Mutations in a minibinder against a bacterial HEPN domain protein

The target was a bacterial HEPN domain-containing protein, and the sequence used may represent a single domain of it. The site was a mostly helical surface that mixed aromatic and aliphatic side chains with charged ones. The binder was a minibinder of 65 residues.

Target sequence: MNRHERLKISQDYVNEAKELISFGVETHYIMNALYYSMFNAVLAVLDIDDFSGYTHDKIFEVFDEKLVKKKKFPEELFDSLKFARTFRHKCDDDSSCELVPEPTLDEVQSLYPKVIDFLSVSVQLSQ

Starting binder sequence: MTKREKKAKLERQVDEADAELQRLIAEADPGSKADKQAIFNQKAALAVAKFKLKPFLHDNPEFRN

All structures and outcomes were computed rather than measured, so every statement about binding is a prediction from a modeled interface.

At the start, the binder met the target through its second helix. Binder Phe40, Lys43, Ala44 and Ala47 gathered around target Phe23, and binder Val48 lay against target Val25 and Tyr29. Farther along, binder Phe51 sat among target Tyr13, Glu16, Leu20, Tyr29, Asn32 and Ala33, followed by contacts from binder Lys52, Lys54, Pro55 and His58. Every mutation below was in the binder, and each variant was compared with the parent sequence, meaning the best design up to that point.

The first variant combined p.Phe40Asp, p.Lys52Arg and p.Lys54Leu, and it was predicted to bind worse. In the parent, Phe40 packed against target Phe23, Lys52 hydrogen-bonded to target Tyr29, and Lys54 formed salt bridges with target Asp12 and Glu16. The variant could not be placed reliably on the target. Putting an acid beside an aromatic ring and removing a positive charge from an acidic patch were both plausible costs, but the three mutations could not be judged separately.

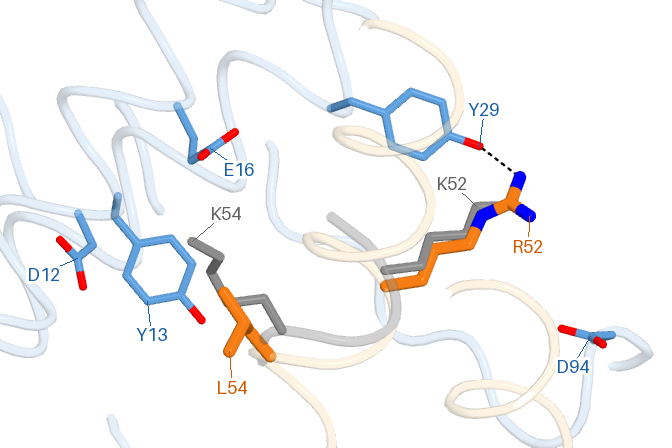
Binder p.Lys54Leu and p.Lys52Arg near target Asp12, Tyr13, Glu16 and Tyr29, with old side chains in gray, new ones in orange and target residues in blue. Here and below, any dashes link polar atoms that lie close in one sampled model; the description keeps to bonds found in a majority of the models.

The mutation p.Ala44Phe was predicted to diminish binding. Ala44, on the second helix, had rested its methyl group against target Phe23, and with phenylalanine there no dependable pose emerged. Two aromatic rings can pack well when they have space, so the likely problem was that the helix lay too close to the target to admit another ring.

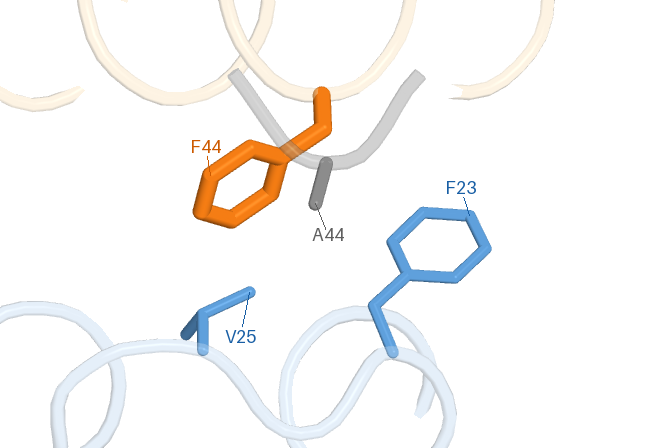
Binder p.Ala44Phe beside target Phe23 and Val25.

With p.Lys43Arg, predicted binding was essentially unchanged. Both side chains lay against target Phe23. Lysine and arginine each offer a long carbon stem ending in a positive charge, and either seemed to serve. The parent was kept.

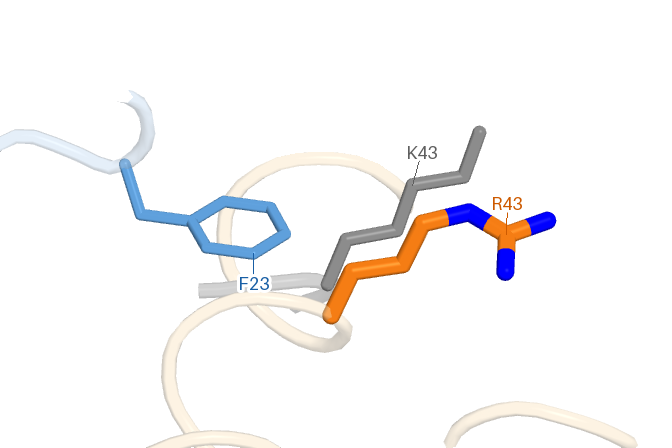
Binder p.Lys43Arg next to target Phe23.

The variant p.Asp59Leu was predicted to bind far better. Asp59, near the end of the second helix, had only grazed the target's Phe51, and Leu59 made similarly faint contact with target Met1 and Ile9. The binder shifted on the target, so that its own Phe51 gained packing against target Tyr36 while Pro55 lost it. The leucine's contacts did not explain so large a gain, which may have come from the altered pose. This variant became the parent sequence.

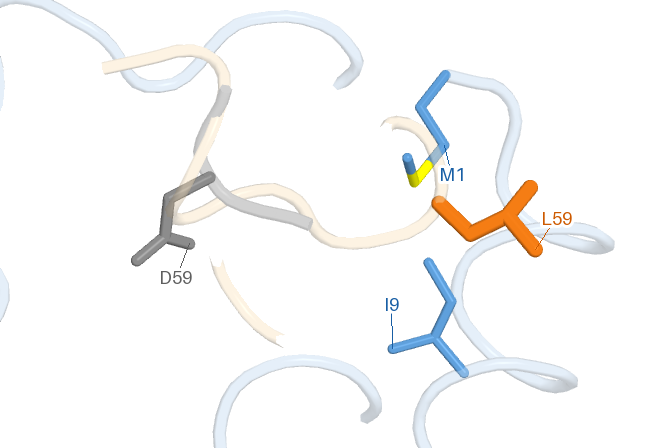
Binder p.Asp59Leu with target Met1 and Ile9, the old binder laid onto the new pose.

Together, p.Phe51Ala, p.Lys54Val and p.Leu59Val came out far behind in the prediction. Binder Phe51 had filled the hollow lined by target Tyr13, Leu20, Tyr29 and their neighbors, Lys54 had paired with target Glu16, and Leu59 had scarcely reached the target. No trustworthy pose remained. Alanine would leave most of that hollow empty and valine cannot make a salt bridge, though the share of each mutation was unknown.

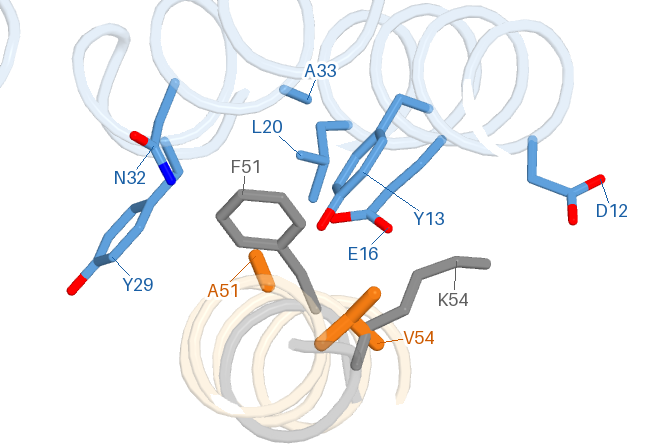
Binder p.Phe51Ala and p.Lys54Val among target Asp12, Tyr13, Glu16, Leu20, Tyr29, Asn32 and Ala33.

The mutation p.Pro55Val was predicted to stabilize the complex. Pro55 had only brushed target Tyr13 and Tyr36, whereas Val55 packed against Tyr36. The pose moved again: binder His58 gained a hydrogen bond to target Asn40, and Leu59 settled against Tyr36 as binder Phe51 left it. Proline lacks the backbone NH that a helix uses for hydrogen bonding, so valine may have made this stretch more regular while also supplying a nonpolar surface for the tyrosine. Val55 was carried forward.

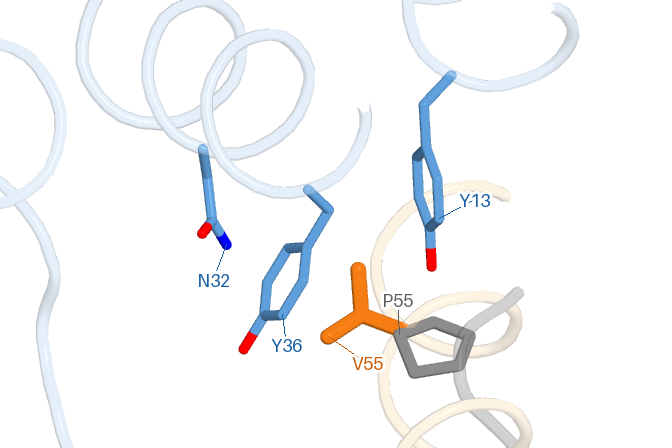
Binder p.Pro55Val near target Tyr13, Asn32 and Tyr36.

A variant carrying p.Ala45Lys, p.Phe51Leu and p.His58Ile was a much poorer predicted binder, and its position on the target was uncertain. In the parent, Ala45 had no lasting target contact, Phe51 occupied its hollow, and His58 packed against target Tyr13 and Tyr36 while bonding to Asn40. Leucine lacks the broad, flat face of phenylalanine, and isoleucine has no side-chain hydrogen-bonding group. Either loss could have mattered, but neither was tested alone.

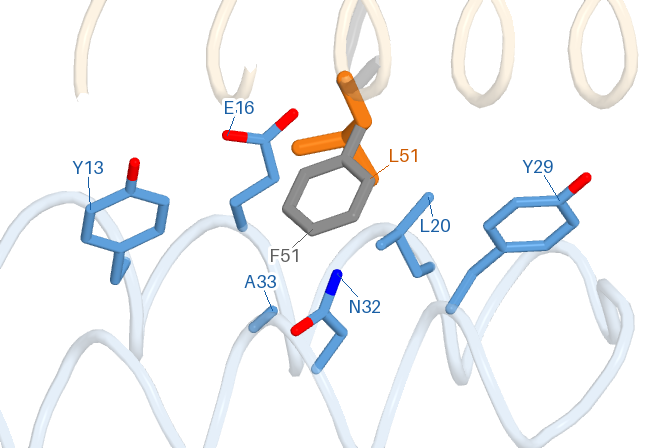
Binder p.Phe51Leu among target Tyr13, Glu16, Leu20, Tyr29, Asn32 and Ala33, the variant laid onto the earlier design's pose.

On the first helix, p.Lys6Arg left predicted binding about where it was. Lys6 had made no persistent contact, and Arg6 just reached target Asp93 in an acidic loop. The charges were complementary, but such a glancing approach apparently added little. The parent stayed as it was.

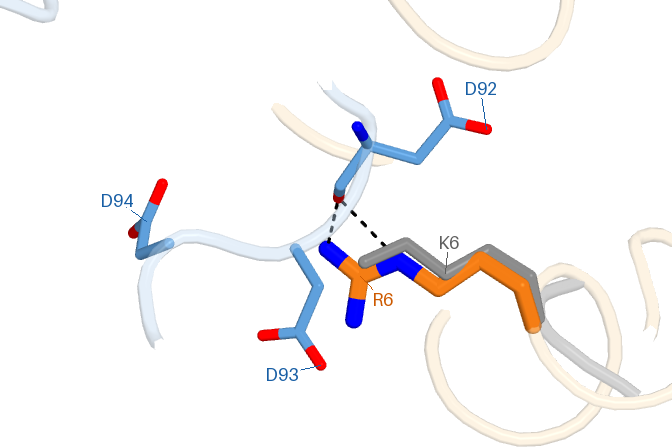
Binder p.Lys6Arg near target Asp92, Asp93 and Asp94.

The combination of p.Lys6Arg, p.Asp15Ala and p.Leu59Asp was predicted to boost binding. This time Arg6 formed a salt bridge with target Asp92 and a hydrogen bond to the backbone of target Cys91. Position 15, also on the first helix, had no steady target contact before or after. Where Leu59 had simply packed against target Tyr36, Asp59 kept that packing and added hydrogen bonds to target Tyr36 and His56 and a salt bridge to target Arg88. Binder His58 moved from target Tyr13 to target Phe51.

The aspartate that had found no polar partner in the starting design thus found several in this one, probably because the pose had changed in between. Since Arg6 alone had made no difference, the gain appeared to need at least one of the other mutations, but it could not be assigned to any one of them. All three entered the parent sequence.

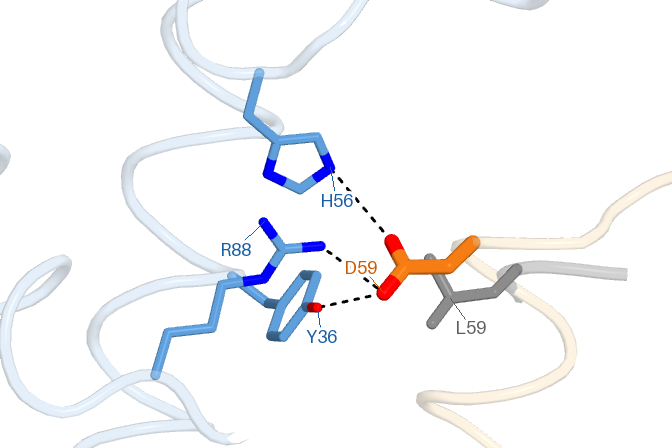
Binder p.Leu59Asp with target Tyr36, His56 and Arg88.

Next, p.Asp59Glu came out level with the parent in the prediction. Glu59 reproduced the hydrogen bonds to target Tyr36 and His56 and the salt bridge to Arg88. The site seemed to accept a carboxylate on either length of side chain, and Asp59 was retained.

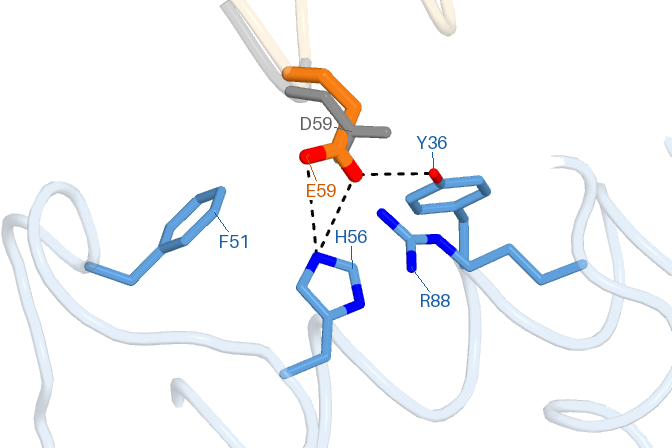
Binder p.Asp59Glu with target Tyr36, Phe51, His56 and Arg88.

The variant p.Phe40His was predicted to bind worse. Phe40 had packed against target Phe23, which the smaller, more polar histidine ring hardly touched. Binder His58 regained contact with target Tyr13, but that evidently did not compensate. A large nonpolar ring appeared to be the better partner for Phe23, in keeping with the earlier variant that contained Asp40.

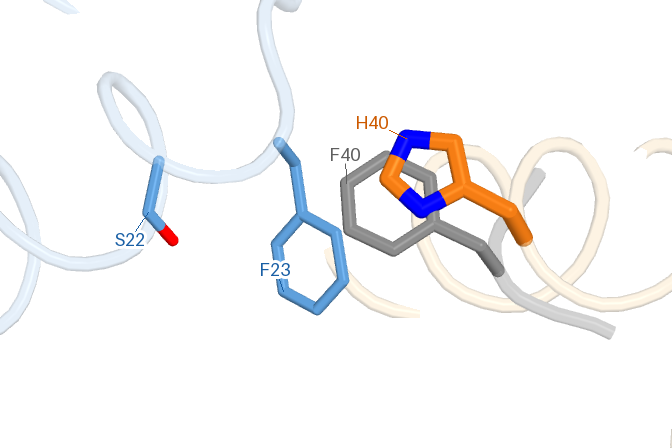
Binder p.Phe40His beside target Ser22 and Phe23.

The mutation p.Asp59Gly was predicted to destabilize the complex. Glycine made none of the aspartate's contacts with target Tyr36, His56 and Arg88, and binder His58 lost its packing against target Phe51. This suggested that the side chain at position 59 contributed in the present pose, although glycine may also have loosened the end of the helix.

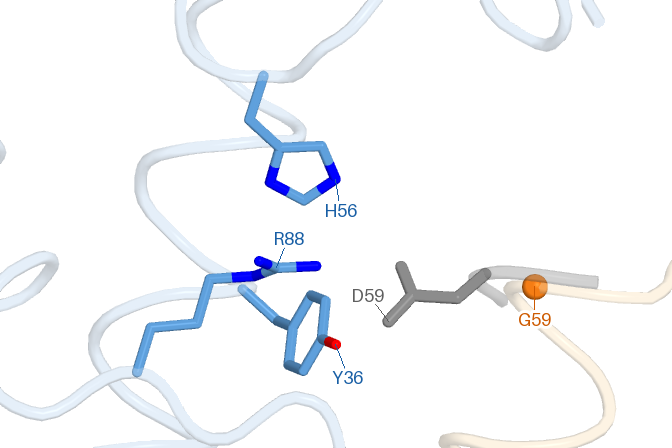
Binder p.Asp59Gly with target Tyr36, His56 and Arg88.

Predicted binding held roughly steady with p.Phe51Tyr. The binder's new tyrosine occupied the same hollow and added hydrogen bonds to target Asn32 and the backbone of Ala33, but it no longer packed against Tyr29. Elsewhere, binder His58 picked up target Tyr13, while Asp59 lost its links to target His56 and Arg88. Gains and losses may have cancelled, and the parent kept Phe51.

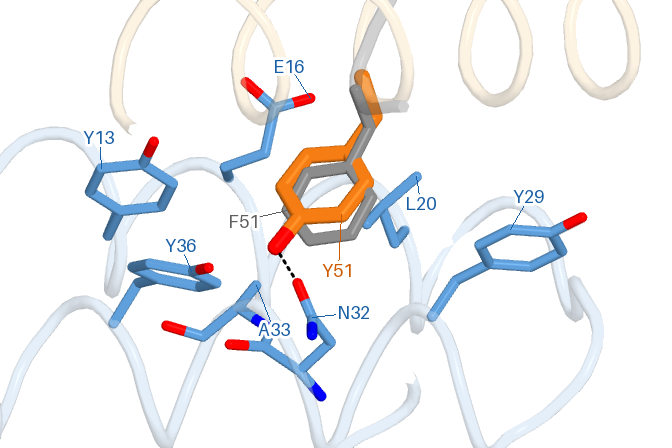
Binder p.Phe51Tyr among target Tyr13, Glu16, Leu20, Tyr29, Asn32, Ala33 and Tyr36.

The set p.Arg6Asn, p.Ala44Gln and p.Val55Ala was predicted to diminish binding greatly, and it yielded no reliable pose. In the parent, Arg6 held the target loop at Cys91 and Asp92, Ala44 lay against target Phe23, and Val55 covered target Tyr36. The variant removed a charge from the first site, added bulk at the second and trimmed nonpolar surface from the third. Any or all of these could have been responsible.

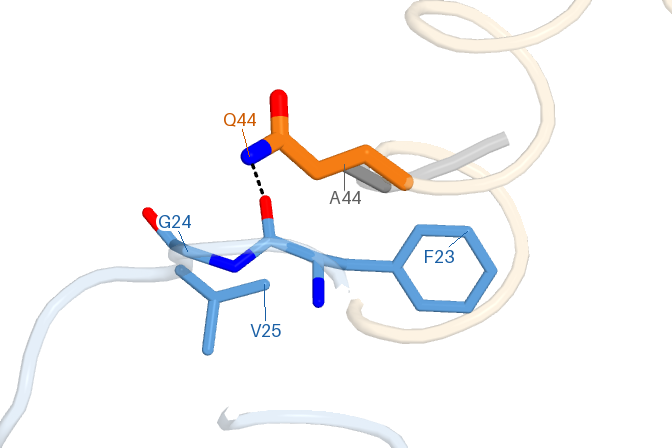
Binder p.Ala44Gln near target Phe23, Gly24 and Val25.

On its own, p.Ala44Val was predicted to bind far worse. Val44 still packed against target Phe23, as alanine had, but neighboring binder Lys43 lost its contact with that ring. Valine branches right beside the backbone and is less favorable in a helix, so it may have disturbed a close fit. With the phenylalanine and glutamine variants, this pointed to little spare room at position 44.

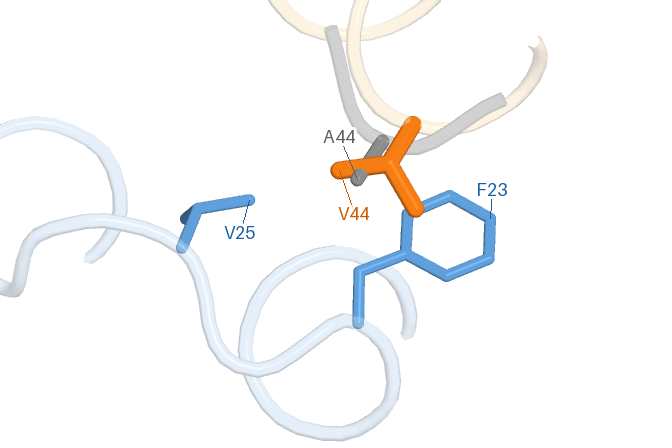
Binder p.Ala44Val beside target Phe23 and Val25.

Tried on the current parent, p.Lys43Arg again made no clear difference to predicted binding. Arginine packed against target Phe23 just as lysine did, so the changes elsewhere had apparently not altered what this position accepted. Lys43 stayed.

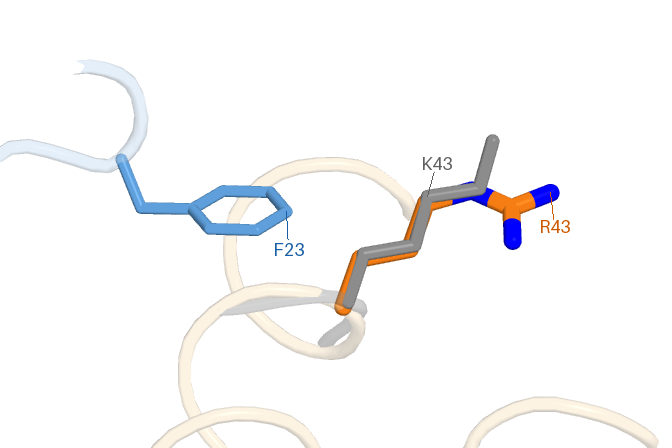
Binder p.Lys43Arg with target Phe23.

The variant p.Arg64Ala was neither a better nor a poorer predicted binder. Arg64, in the loop at the binder's C-terminus, had only skimmed target Met1, and alanine had no regular contact. This tail residue seemed to contribute little, and the mutation was not adopted.

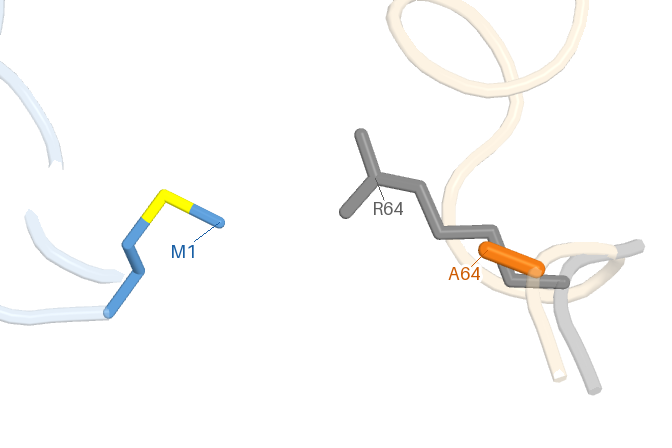
Binder p.Arg64Ala near target Met1.

With p.Val48Leu, the binder came out behind in the prediction. Val48 had packed against both target Val25 and Tyr29, whereas Leu48 kept only Tyr29. Farther along the helix, binder His58 gained target Tyr13 and Asp59 lost its hydrogen bond to target His56. Both side chains are nonpolar, so shape was the likely issue, with the compact valine fitting this spot better.

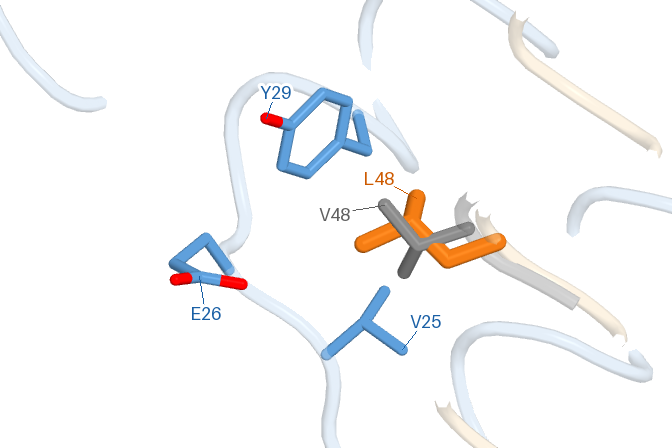
Binder p.Val48Leu near target Val25, Glu26 and Tyr29.

The mutation p.Lys54Arg had little effect on predicted binding. Arg54 preserved the packing against target Tyr13 and the salt bridge to Glu16, suggesting that either long basic residue would do. Binder Asp59 lost its hydrogen bond to target His56 here too, so that bond by itself seemed dispensable. The parent was unchanged.

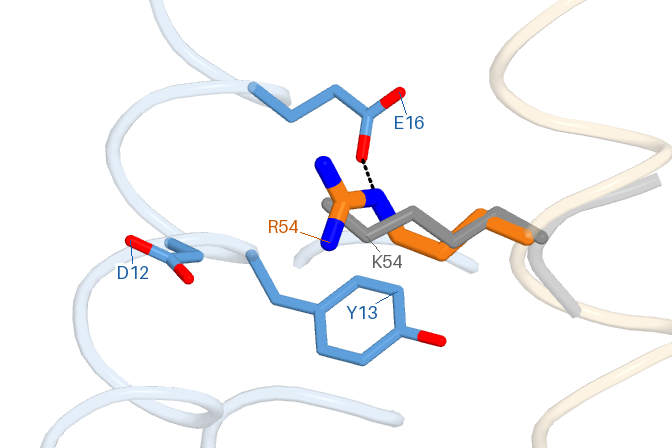
Binder p.Lys54Arg with target Asp12, Tyr13 and Glu16.

The best design overall carried p.Lys6Arg, p.Asp15Ala and p.Pro55Val, with position 59 back at aspartate after its spell as leucine. It was predicted to bind far better than the starting design, and its interface was modeled with confidence.

Final binder sequence: MTKRERKAKLERQVAEADAELQRLIAEADPGSKADKQAIFNQKAALAVAKFKLKVFLHDNPEFRN

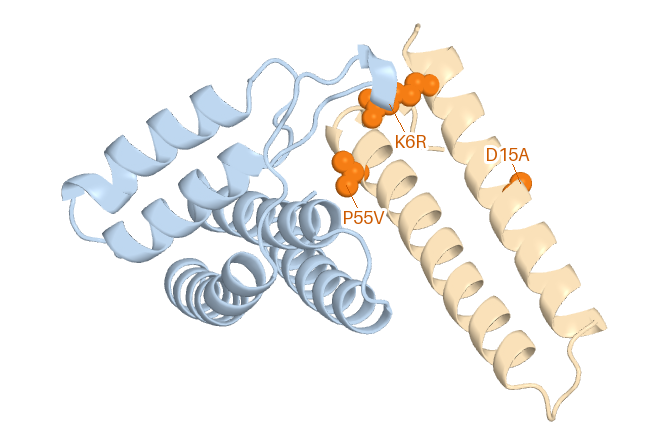
The whole final complex, with the target in pale blue, the binder in pale orange and the side chains that differ from the start as orange spheres.

For this target, the predictions favored a helix with closely fitted nonpolar side chains along most of its face. Around target Phe23, they favored a large nonpolar ring at binder position 40, lysine or arginine at 43 and a small alanine at 44, with Ala47 completing the patch. Valine suited position 48 against target Val25 and Tyr29. An aromatic residue, phenylalanine or tyrosine, suited position 51 in the hollow around target Tyr13, Leu20 and Tyr29, and valine was preferred to proline at 55 against target Tyr36.

Polar contacts bordered this packing. The favored designs had a long basic side chain at binder position 54 for target Glu16, His58 bonded to target Asn40, and Arg6 reaching target Asp92, although the last two were never shown to help alone. The preference at position 59 depended on context: leucine far outdid aspartate at the start, while in the final pose either aspartate or glutamate could engage target Tyr36, His56 and Arg88.

The predictions argued against added bulk at 44, histidine at 40, leucine at 48 and glycine at 59. Losing the ring at 51 or the charge at 54 also looked risky, though that evidence came only from combined mutations.